The target is a BRO family protein.

Target sequence: MRLVENETFGTLEIDFYVDENRNIYVTIEQLAAGFGYKSRNSIDVMMNRQHYLRENKFSVPYSLSGTDGKQYETRLFNKRGIYEIGMLSRTKQGKTFRNWLYDYIEELEQENFEFRLQRALEKPERQDLTDIIQEKGLSPHYYKHYTDLLFKSVTGMNAKQLKDQRGEASTALDLLTAEEMEHYRQYERVAISLIDLQWPYEDVKTVLRKEVDANADNIG

Starting nanobody, numbered sequentially rather than by an antibody scheme: QVQLVESGGGSAQPGGSLRLSCAVSGSGLFPLTMGWFRQAPGKQRELVARIILGDIVINYADSVKGRFTISRDNGWNTVYLQSNSLKPEDSAVYYCNVLPYFFRRNEPADYWGQGTQVTVSS

A model of the two together, with the target as the first chain:
Amino acid sequence: MRLVENETFGTLEIDFYVDENRNIYVTIEQLAAGFGYKSRNSIDVMMNRQHYLRENKFSVPYSLSGTDGKQYETRLFNKRGIYEIGMLSRTKQGKTFRNWLYDYIEELEQENFEFRLQRALEKPERQDLTDIIQEKGLSPHYYKHYTDLLFKSVTGMNAKQLKDQRGEASTALDLLTAEEMEHYRQYERVAISLIDLQWPYEDVKTVLRKEVDANADNIG
Amino acid sequence: QVQLVESGGGSAQPGGSLRLSCAVSGSGLFPLTMGWFRQAPGKQRELVARIILGDIVINYADSVKGRFTISRDNGWNTVYLQSNSLKPEDSAVYYCNVLPYFFRRNEPADYWGQGTQVTVSS
């Protein structure tokens, strides 16, 4: 965990911390000040009433070194934890601060995407689709979702439609032409890279779509 | 706000060439896809060429493979379509298209330019 950025909300300076996976955190003290509380105690009371806020999904304990050389115990909240505290907060300042903080975290996450994509592209020969789905803890049902997406991206048809139109084979892959198979492997590499970056299925689908809706709003 | 401005359209003879350009702004740091579509009168808009995730995949319509080349600048600010060996059936309005990194809920995912006319003499 390291300090990577600071930004100002009014007179309050917010320090942003990042872990090795580029998750972004804010200290309990700065979060309390941003919501207009006098100290972290108001958030400590929230956590005593809502024990789930201590789970690693929302926050982690952390020790900071002060300028005096002493260790100071704090807690770091990620985006999920910040959102939960914001929903529990009743202060007028808290609405404005929560909106500002969430927008700024989204900006930082976009900057982190380029870094993470570059790292993924530099990896040696990739695992197959089954391996990345298992590694990321996705349900095995996602294998069918992603393979149907890949077939549709290459041919306009899912696996069942391919079999219905092109005949029976032991796998739908056997029904692809050589050119279609080459494209399938390229799109498979895209899917594996985005799954490695923990992108949800619907966003991967949007990237790999074969057809763009010609009736989508034409802003221009 | 994503903004797209096409240029480089015009008239050509069969066998000629045109280079289309699209200036892209407001798409964030890294567009997910950048590409060109076209629409002839009475037809639906169709994909011509598309770059996915910084050139991991480059798609071409079958009708333009070997004749058209899509490229982009290093800063992701411009996408180009080098259109060679032009045929009368390539005549259409050509549209630039971008999928930004953050697409907003309740809005179209893709952004489109105003289009540039390409006309190839018969």

All structures and outcomes here reflect a model's prediction of the interface, not laboratory measurements.

The first variant, G28L/L29T/N97Q/F102V, was inferior to the starting design by the score. In the binder's CDR3, Phe102 had rested against target Glu106 and Gln110, while the other replaced residues only grazed the target. Valine may have been too short to do the same, but the model could not place this variant reliably, and no single swap could be blamed.

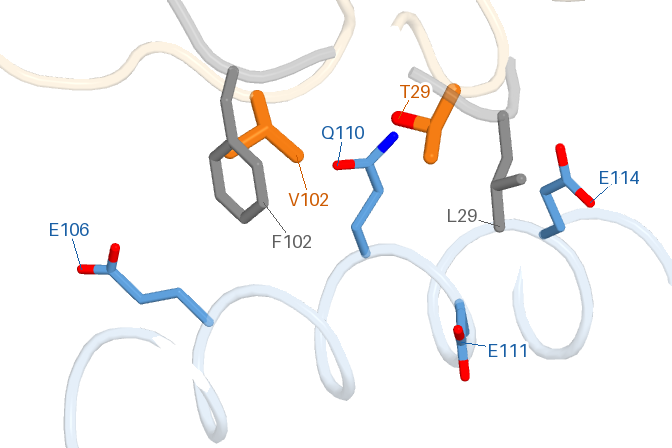
F102V and L29T are overlaid on the earlier pose near target Glu106, Gln110 and Glu114, with old side chains gray, new ones orange and target residues blue. The close-ups each come from a single predicted structure, whose polar contacts are dashed; the discussion ignores those that don't recur across predictions.

L29H/R50Y/Y101L/F103H, also made from the start, was less likely to bind, by the model. Binder Arg50 in CDR2 had hydrogen-bonded to the backbone of target Arg209. In CDR3, Tyr101 had lain against target Phe113 and Trp199, and Phe103 against target Asp203 and Thr206. With all these side chains changed together, no dependable pose emerged.

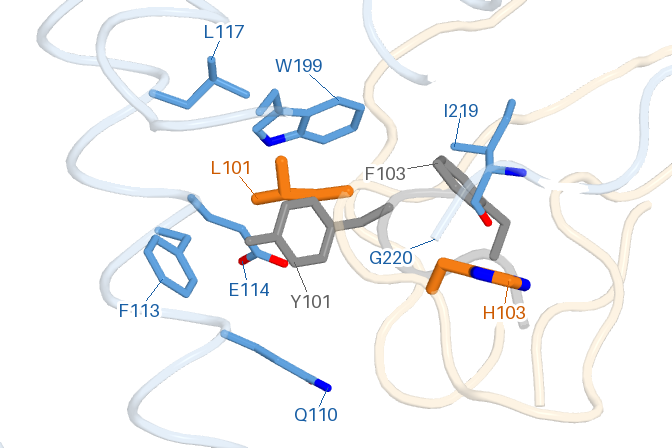
Y101L and F103H are shown with target Gln110, Phe113, Leu117 and Trp199.

The CDR1 swaps L29K/F30S scored about level with the start and were not kept. Binder Phe30 had covered target Phe113, Glu114 and Leu117, whereas serine only hydrogen-bonded to Glu114. In a shifted pose, however, binder Lys29 and Arg104 formed salt bridges with target Glu111 and Glu106, respectively. Charge pairing along this acidic helix may have offset the lost hydrophobic contact.

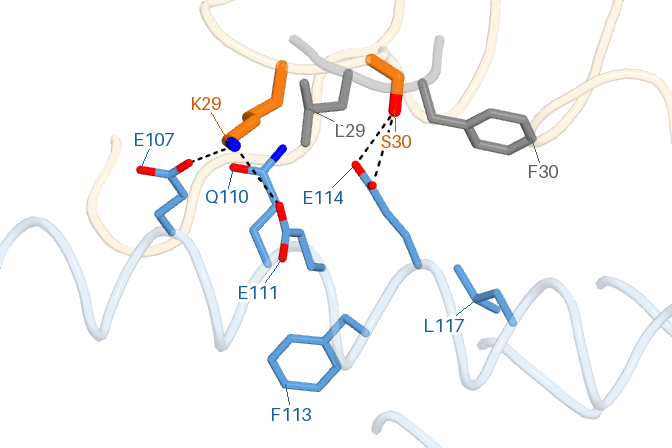
F30S and L29K appear beside target Glu107, Glu111, Phe113 and Glu114.

By the model, R50E/V57W/L99F/P108Y was less likely to bind than the start, and its placement was uncertain. Binder Val57 had fitted against target Gln186, Tyr187 and Val190, and binder Leu99 against target Thr206 and Val207. Larger rings might have crowded these sites, and glutamate could not donate the hydrogen bond that Arg50 had supplied.

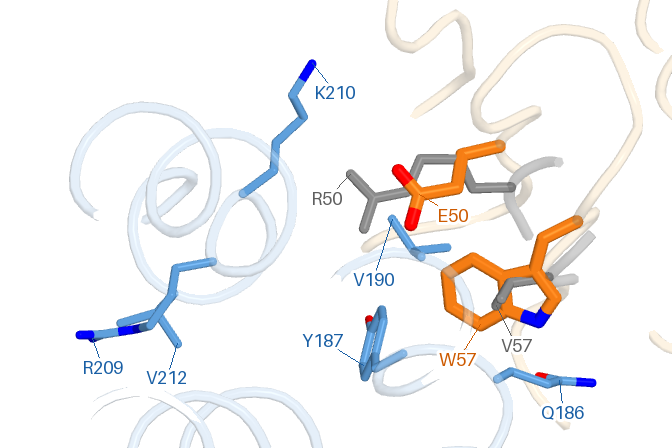
V57W and R50E are drawn with target Gln186, Tyr187, Val190 and Arg209.

A lone CDR2 swap, I56P, proved inferior to the start by the score. Binder Ile56 had nestled against target Leu121 and Val190, a good hydrophobic match. Proline has less reach and restricts the backbone, either of which could explain why the model found no convincing pose.

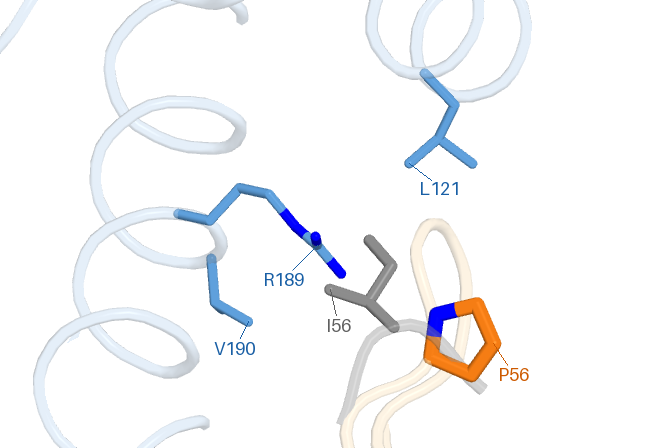
I56P is overlaid on the earlier pose beside target Leu121, Arg189 and Val190.

L29I/Y111V was superior by the score and became the best design so far. Binder Leu29 had only brushed target Gln110, and Ile29 made no consistent contact, nor did either residue at CDR3 position 111. The pose shifted, and binder Phe103 left target Asp203. These contacts did not explain the gain.

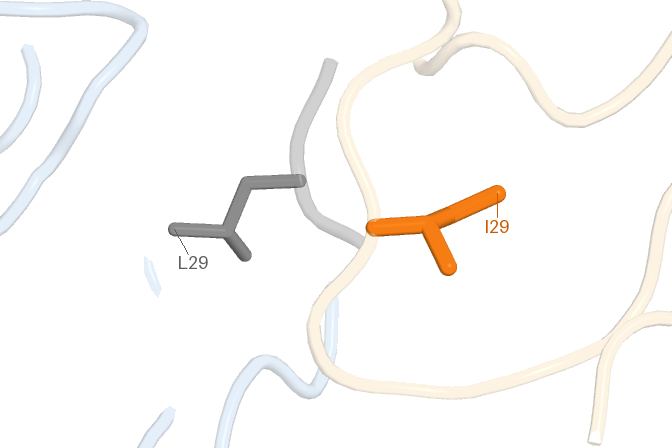
L29I is shown with the old binder laid onto the new pose and no target residue near enough to draw.

Adding S27F/Y101F made that design far less likely to bind, by the model. Binder Ser27 in CDR1 had no stable partner, while Tyr101 had met the rings of target Phe113 and Trp199. The variant could not be positioned with confidence, leaving open whether the missing hydroxyl or the new CDR1 bulk was responsible.

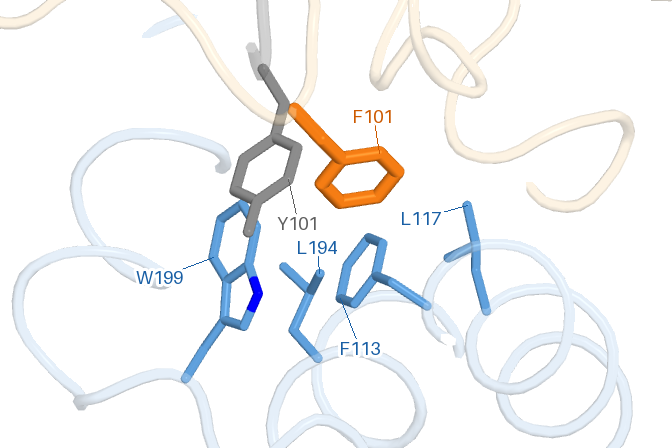
Y101F appears with target Phe113, Leu117, Leu194 and Trp199.

F30G/D110K was far inferior to the best design so far by the score and had no reliable pose. Glycine removed the binder ring that had covered target Phe113, Glu114 and Leu117. In CDR3, Asp110 had formed a salt bridge with target Arg209 and touched Val212, so lysine probably turned attraction into repulsion. Either swap could have contributed.

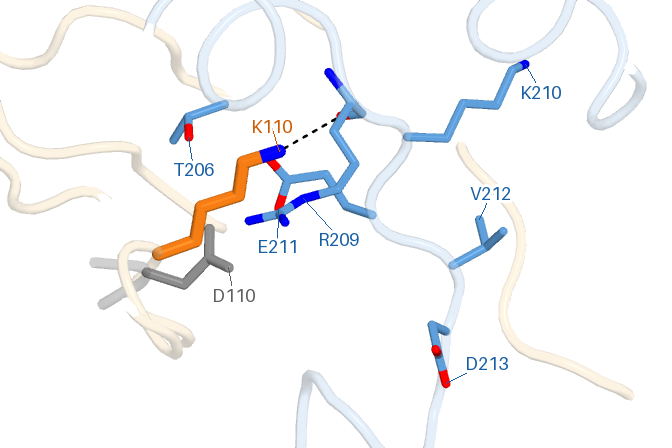
D110K is shown among target Arg209, Lys210, Glu211 and Val212.

With P108L, the binder became more likely to bind, by the model, and the swap was carried forward. Pro108 in CDR3 had made no lasting contact, but leucine reached target Trp199, Asp203 and Thr206, apparently covering unused surface with its longer nonpolar side chain. Binder Phe103 also gained a backbone hydrogen bond to target Lys79, although binder Tyr101 and Trp112 parted from target Phe113 and Val212, respectively.

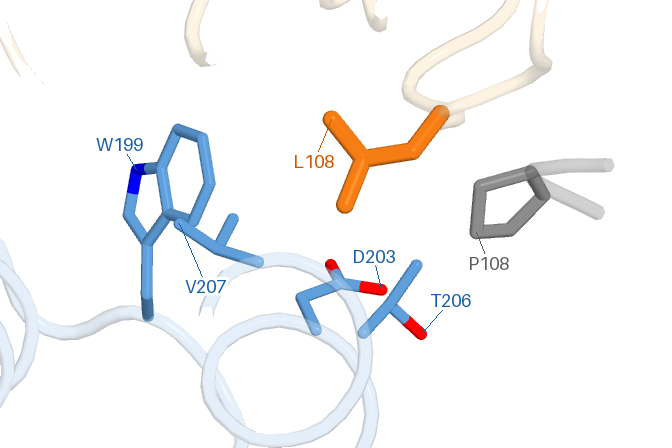
P108L is drawn with target Trp199, Asp203, Thr206 and Val207.

By the score, F30L/V57W was far inferior to this new best design so far. Binder Leu30 still met target Phe113 and Glu114 but missed Leu117, and Trp57 in CDR2 exchanged target Tyr187 for Val190. The pose moved, separating binder Leu53 and Ile56 from Val190. New backbone hydrogen bonds from the framework to target Lys210 and Val212 evidently did not compensate.

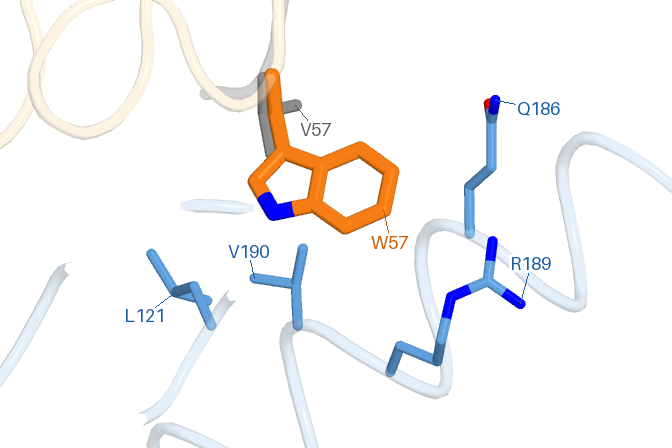
V57W is shown near target Leu121, Gln186 and Val190, with the old binder laid onto the new pose.

N106G left the score about unchanged and was set aside. Asn106 in the binder's CDR3 had only skimmed target Lys79 and Arg80, and glycine held no regular contact. The backbone hydrogen bond from binder Phe103 to Lys79 also disappeared, suggesting that this edge of the interface mattered little.

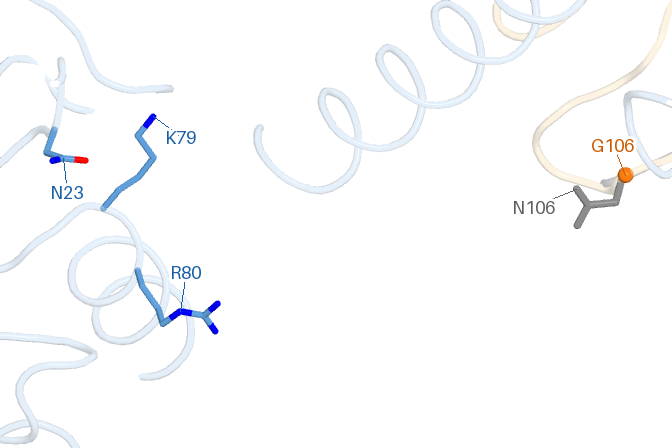
N106G appears near target Asn23, Lys79 and Arg80.

R50S was far less likely to bind than the best design so far, by the model, and yielded no trustworthy pose. Binder Arg50 had hydrogen-bonded to the backbone of target Arg209 despite their neighboring positive charges. Serine removed that repulsion but was presumably too short to preserve the bond.

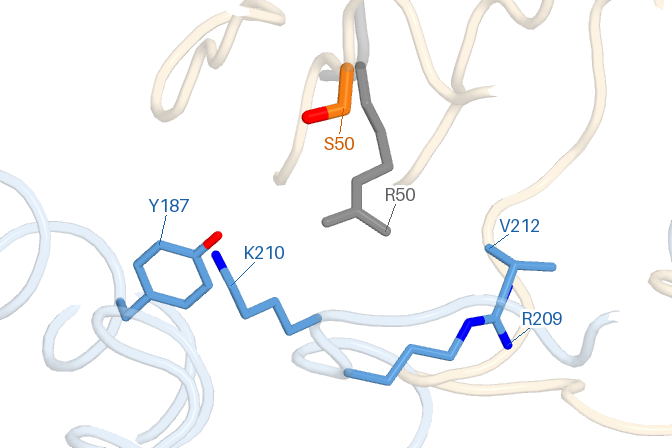
R50S is overlaid on the earlier pose with target Tyr187, Arg209, Lys210 and Val212.

At the same position, R50Y came out far inferior to the best design so far by the score. Tyrosine is longer than serine and can also donate a hydrogen bond, yet the placement was again unresolved. Arginine's flexible reach and guanidinium group therefore seemed to suit the target backbone at Arg209 in a way that bulk alone did not.

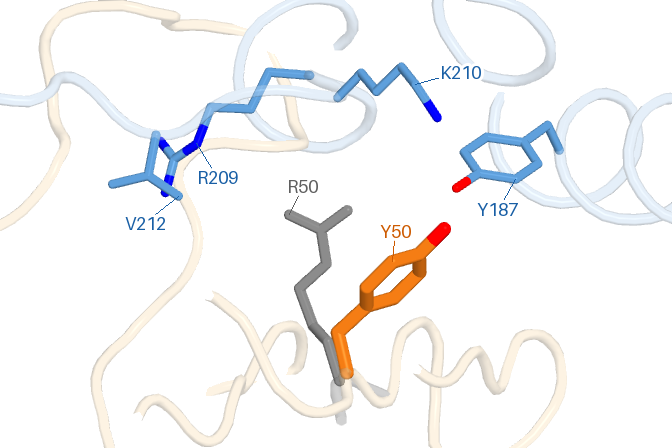
R50Y is overlaid on the earlier pose with target Tyr187, Arg209, Lys210 and Val212.

The reversion I29L was about as likely to bind, by the model, so Ile29 stayed. Where isoleucine had by now come into faint contact with target Gln110, leucine made a backbone hydrogen bond, and framework Trp112 regained target Val212. The tie hinted that the earlier L29I/Y111V gain owed more to Val111, though the background had since changed.

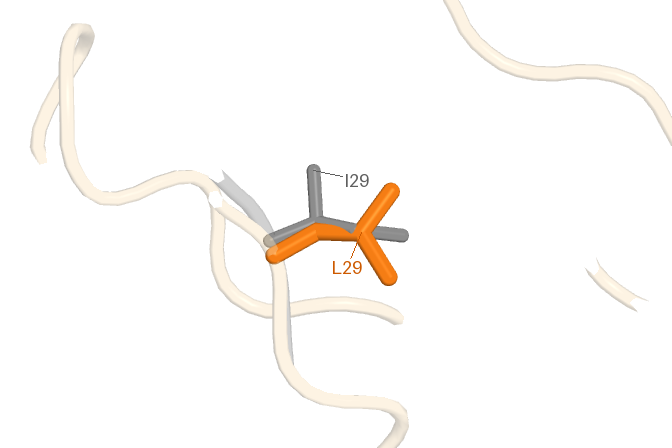
I29L is shown with no target residue close enough to draw.

I52K/F103Y was inferior to the best design so far by the score. Binder Ile52 in CDR2 had leaned on target Val190, whereas lysine hydrogen-bonded to the target backbone at Val207, Leu208 and Arg209. Binder Tyr103 added a hydrogen bond to target Gln110 but lost Phe113 and Lys79. The new polar bonds, which compete with water, may not have repaid the lost hydrophobic contact.

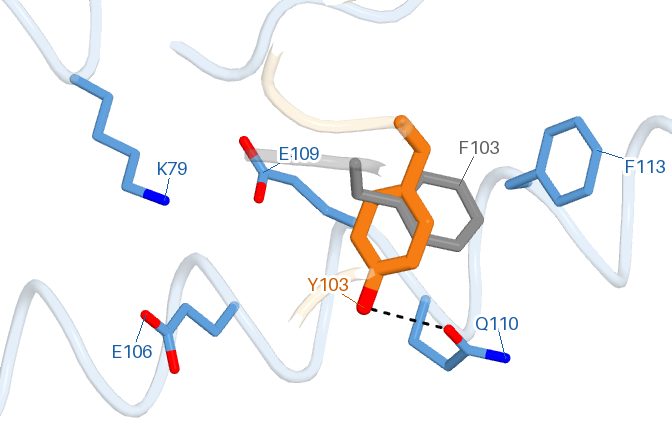
F103Y appears with target Lys79, Glu109, Gln110 and Phe113.

The CDR3 variant P100V/F102R/F103P/N106G was more likely to bind than the best design so far, by the model, and was kept whole. Binder Pro103 retained target Phe113 while giving up Lys79, Glu109 and Gln110, and binder Tyr101 returned to Phe113. Positions 100 and 102 had no persistent partners before or after, and Gly106 only grazed target Asp203. Relocating a proline may have reshaped the loop favorably, but no individual swap could be credited.

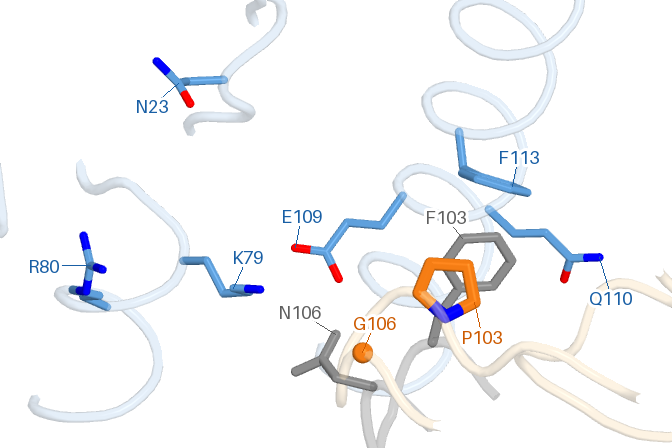
F103P and N106G are drawn with target Lys79, Glu109, Gln110 and Phe113.

R105T was neither superior nor inferior to that design by the score and was not adopted. Neither side chain at this CDR3 position engaged the target consistently, and a contact gained between binder Leu32 and target Phe113 made no evident difference.

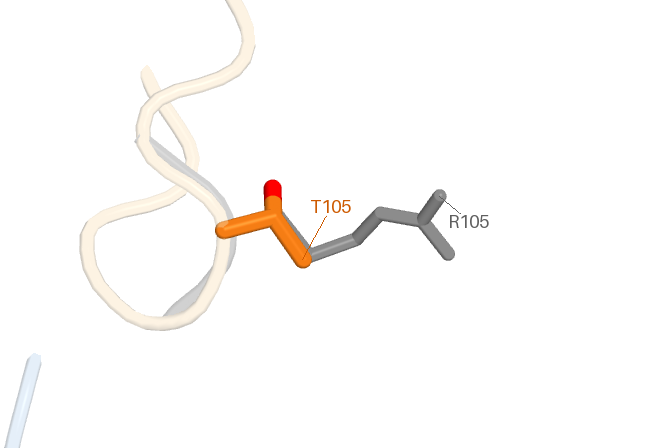
R105T is shown with no target residue within drawing range.

The best design overall carried L29I/P100V/F102R/F103P/N106G/P108L/Y111V. By the model, it was far more likely to bind than the start, and its interface was predicted with confidence.

Final sequence: QVQLVESGGGSAQPGGSLRLSCAVSGSGIFPLTMGWFRQAPGKQRELVARIILGDIVINYADSVKGRFTISRDNGWNTVYLQSNSLKPEDSAVYYCNVLVYRPRRGELADVWGQGTQVTVSS

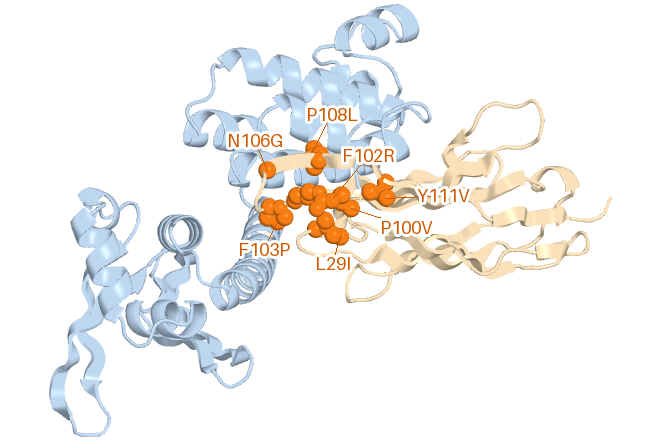
The whole final complex is shown with the target pale blue, the binder pale orange and side chains that differ from the start as orange spheres.

The predictions favored broad nonpolar coverage of this target with well-placed polar anchors. Binder Phe30, Tyr101 and Pro103 gathered around target Phe113, while binder Leu32, Tyr101 and Leu108 met target Trp199. Leucine at 108 was the only gain traced directly to a single swap. The binder's aliphatic Ile52, Leu53, Ile56 and Val57 lined the target helix bearing Tyr187 and Val190, and binder Leu99 covered target Thr206 and Val207. Target Arg209 was best served by binder Arg50 at its backbone and an acidic Asp110 at its side chain.

The predictions argued most directly against replacing binder Arg50 or putting proline at 56. Tryptophan at 57, lysine at 52 or 110, and replacements of Tyr101 also fared poorly, though only tested alongside other swaps. Shrinking Phe30 was tolerated only in a variant that gained salt bridges. Positions 29, 105 and 106 accepted the single swaps tried, making them safer places to vary than the nonpolar contacts and the anchors on target Arg209.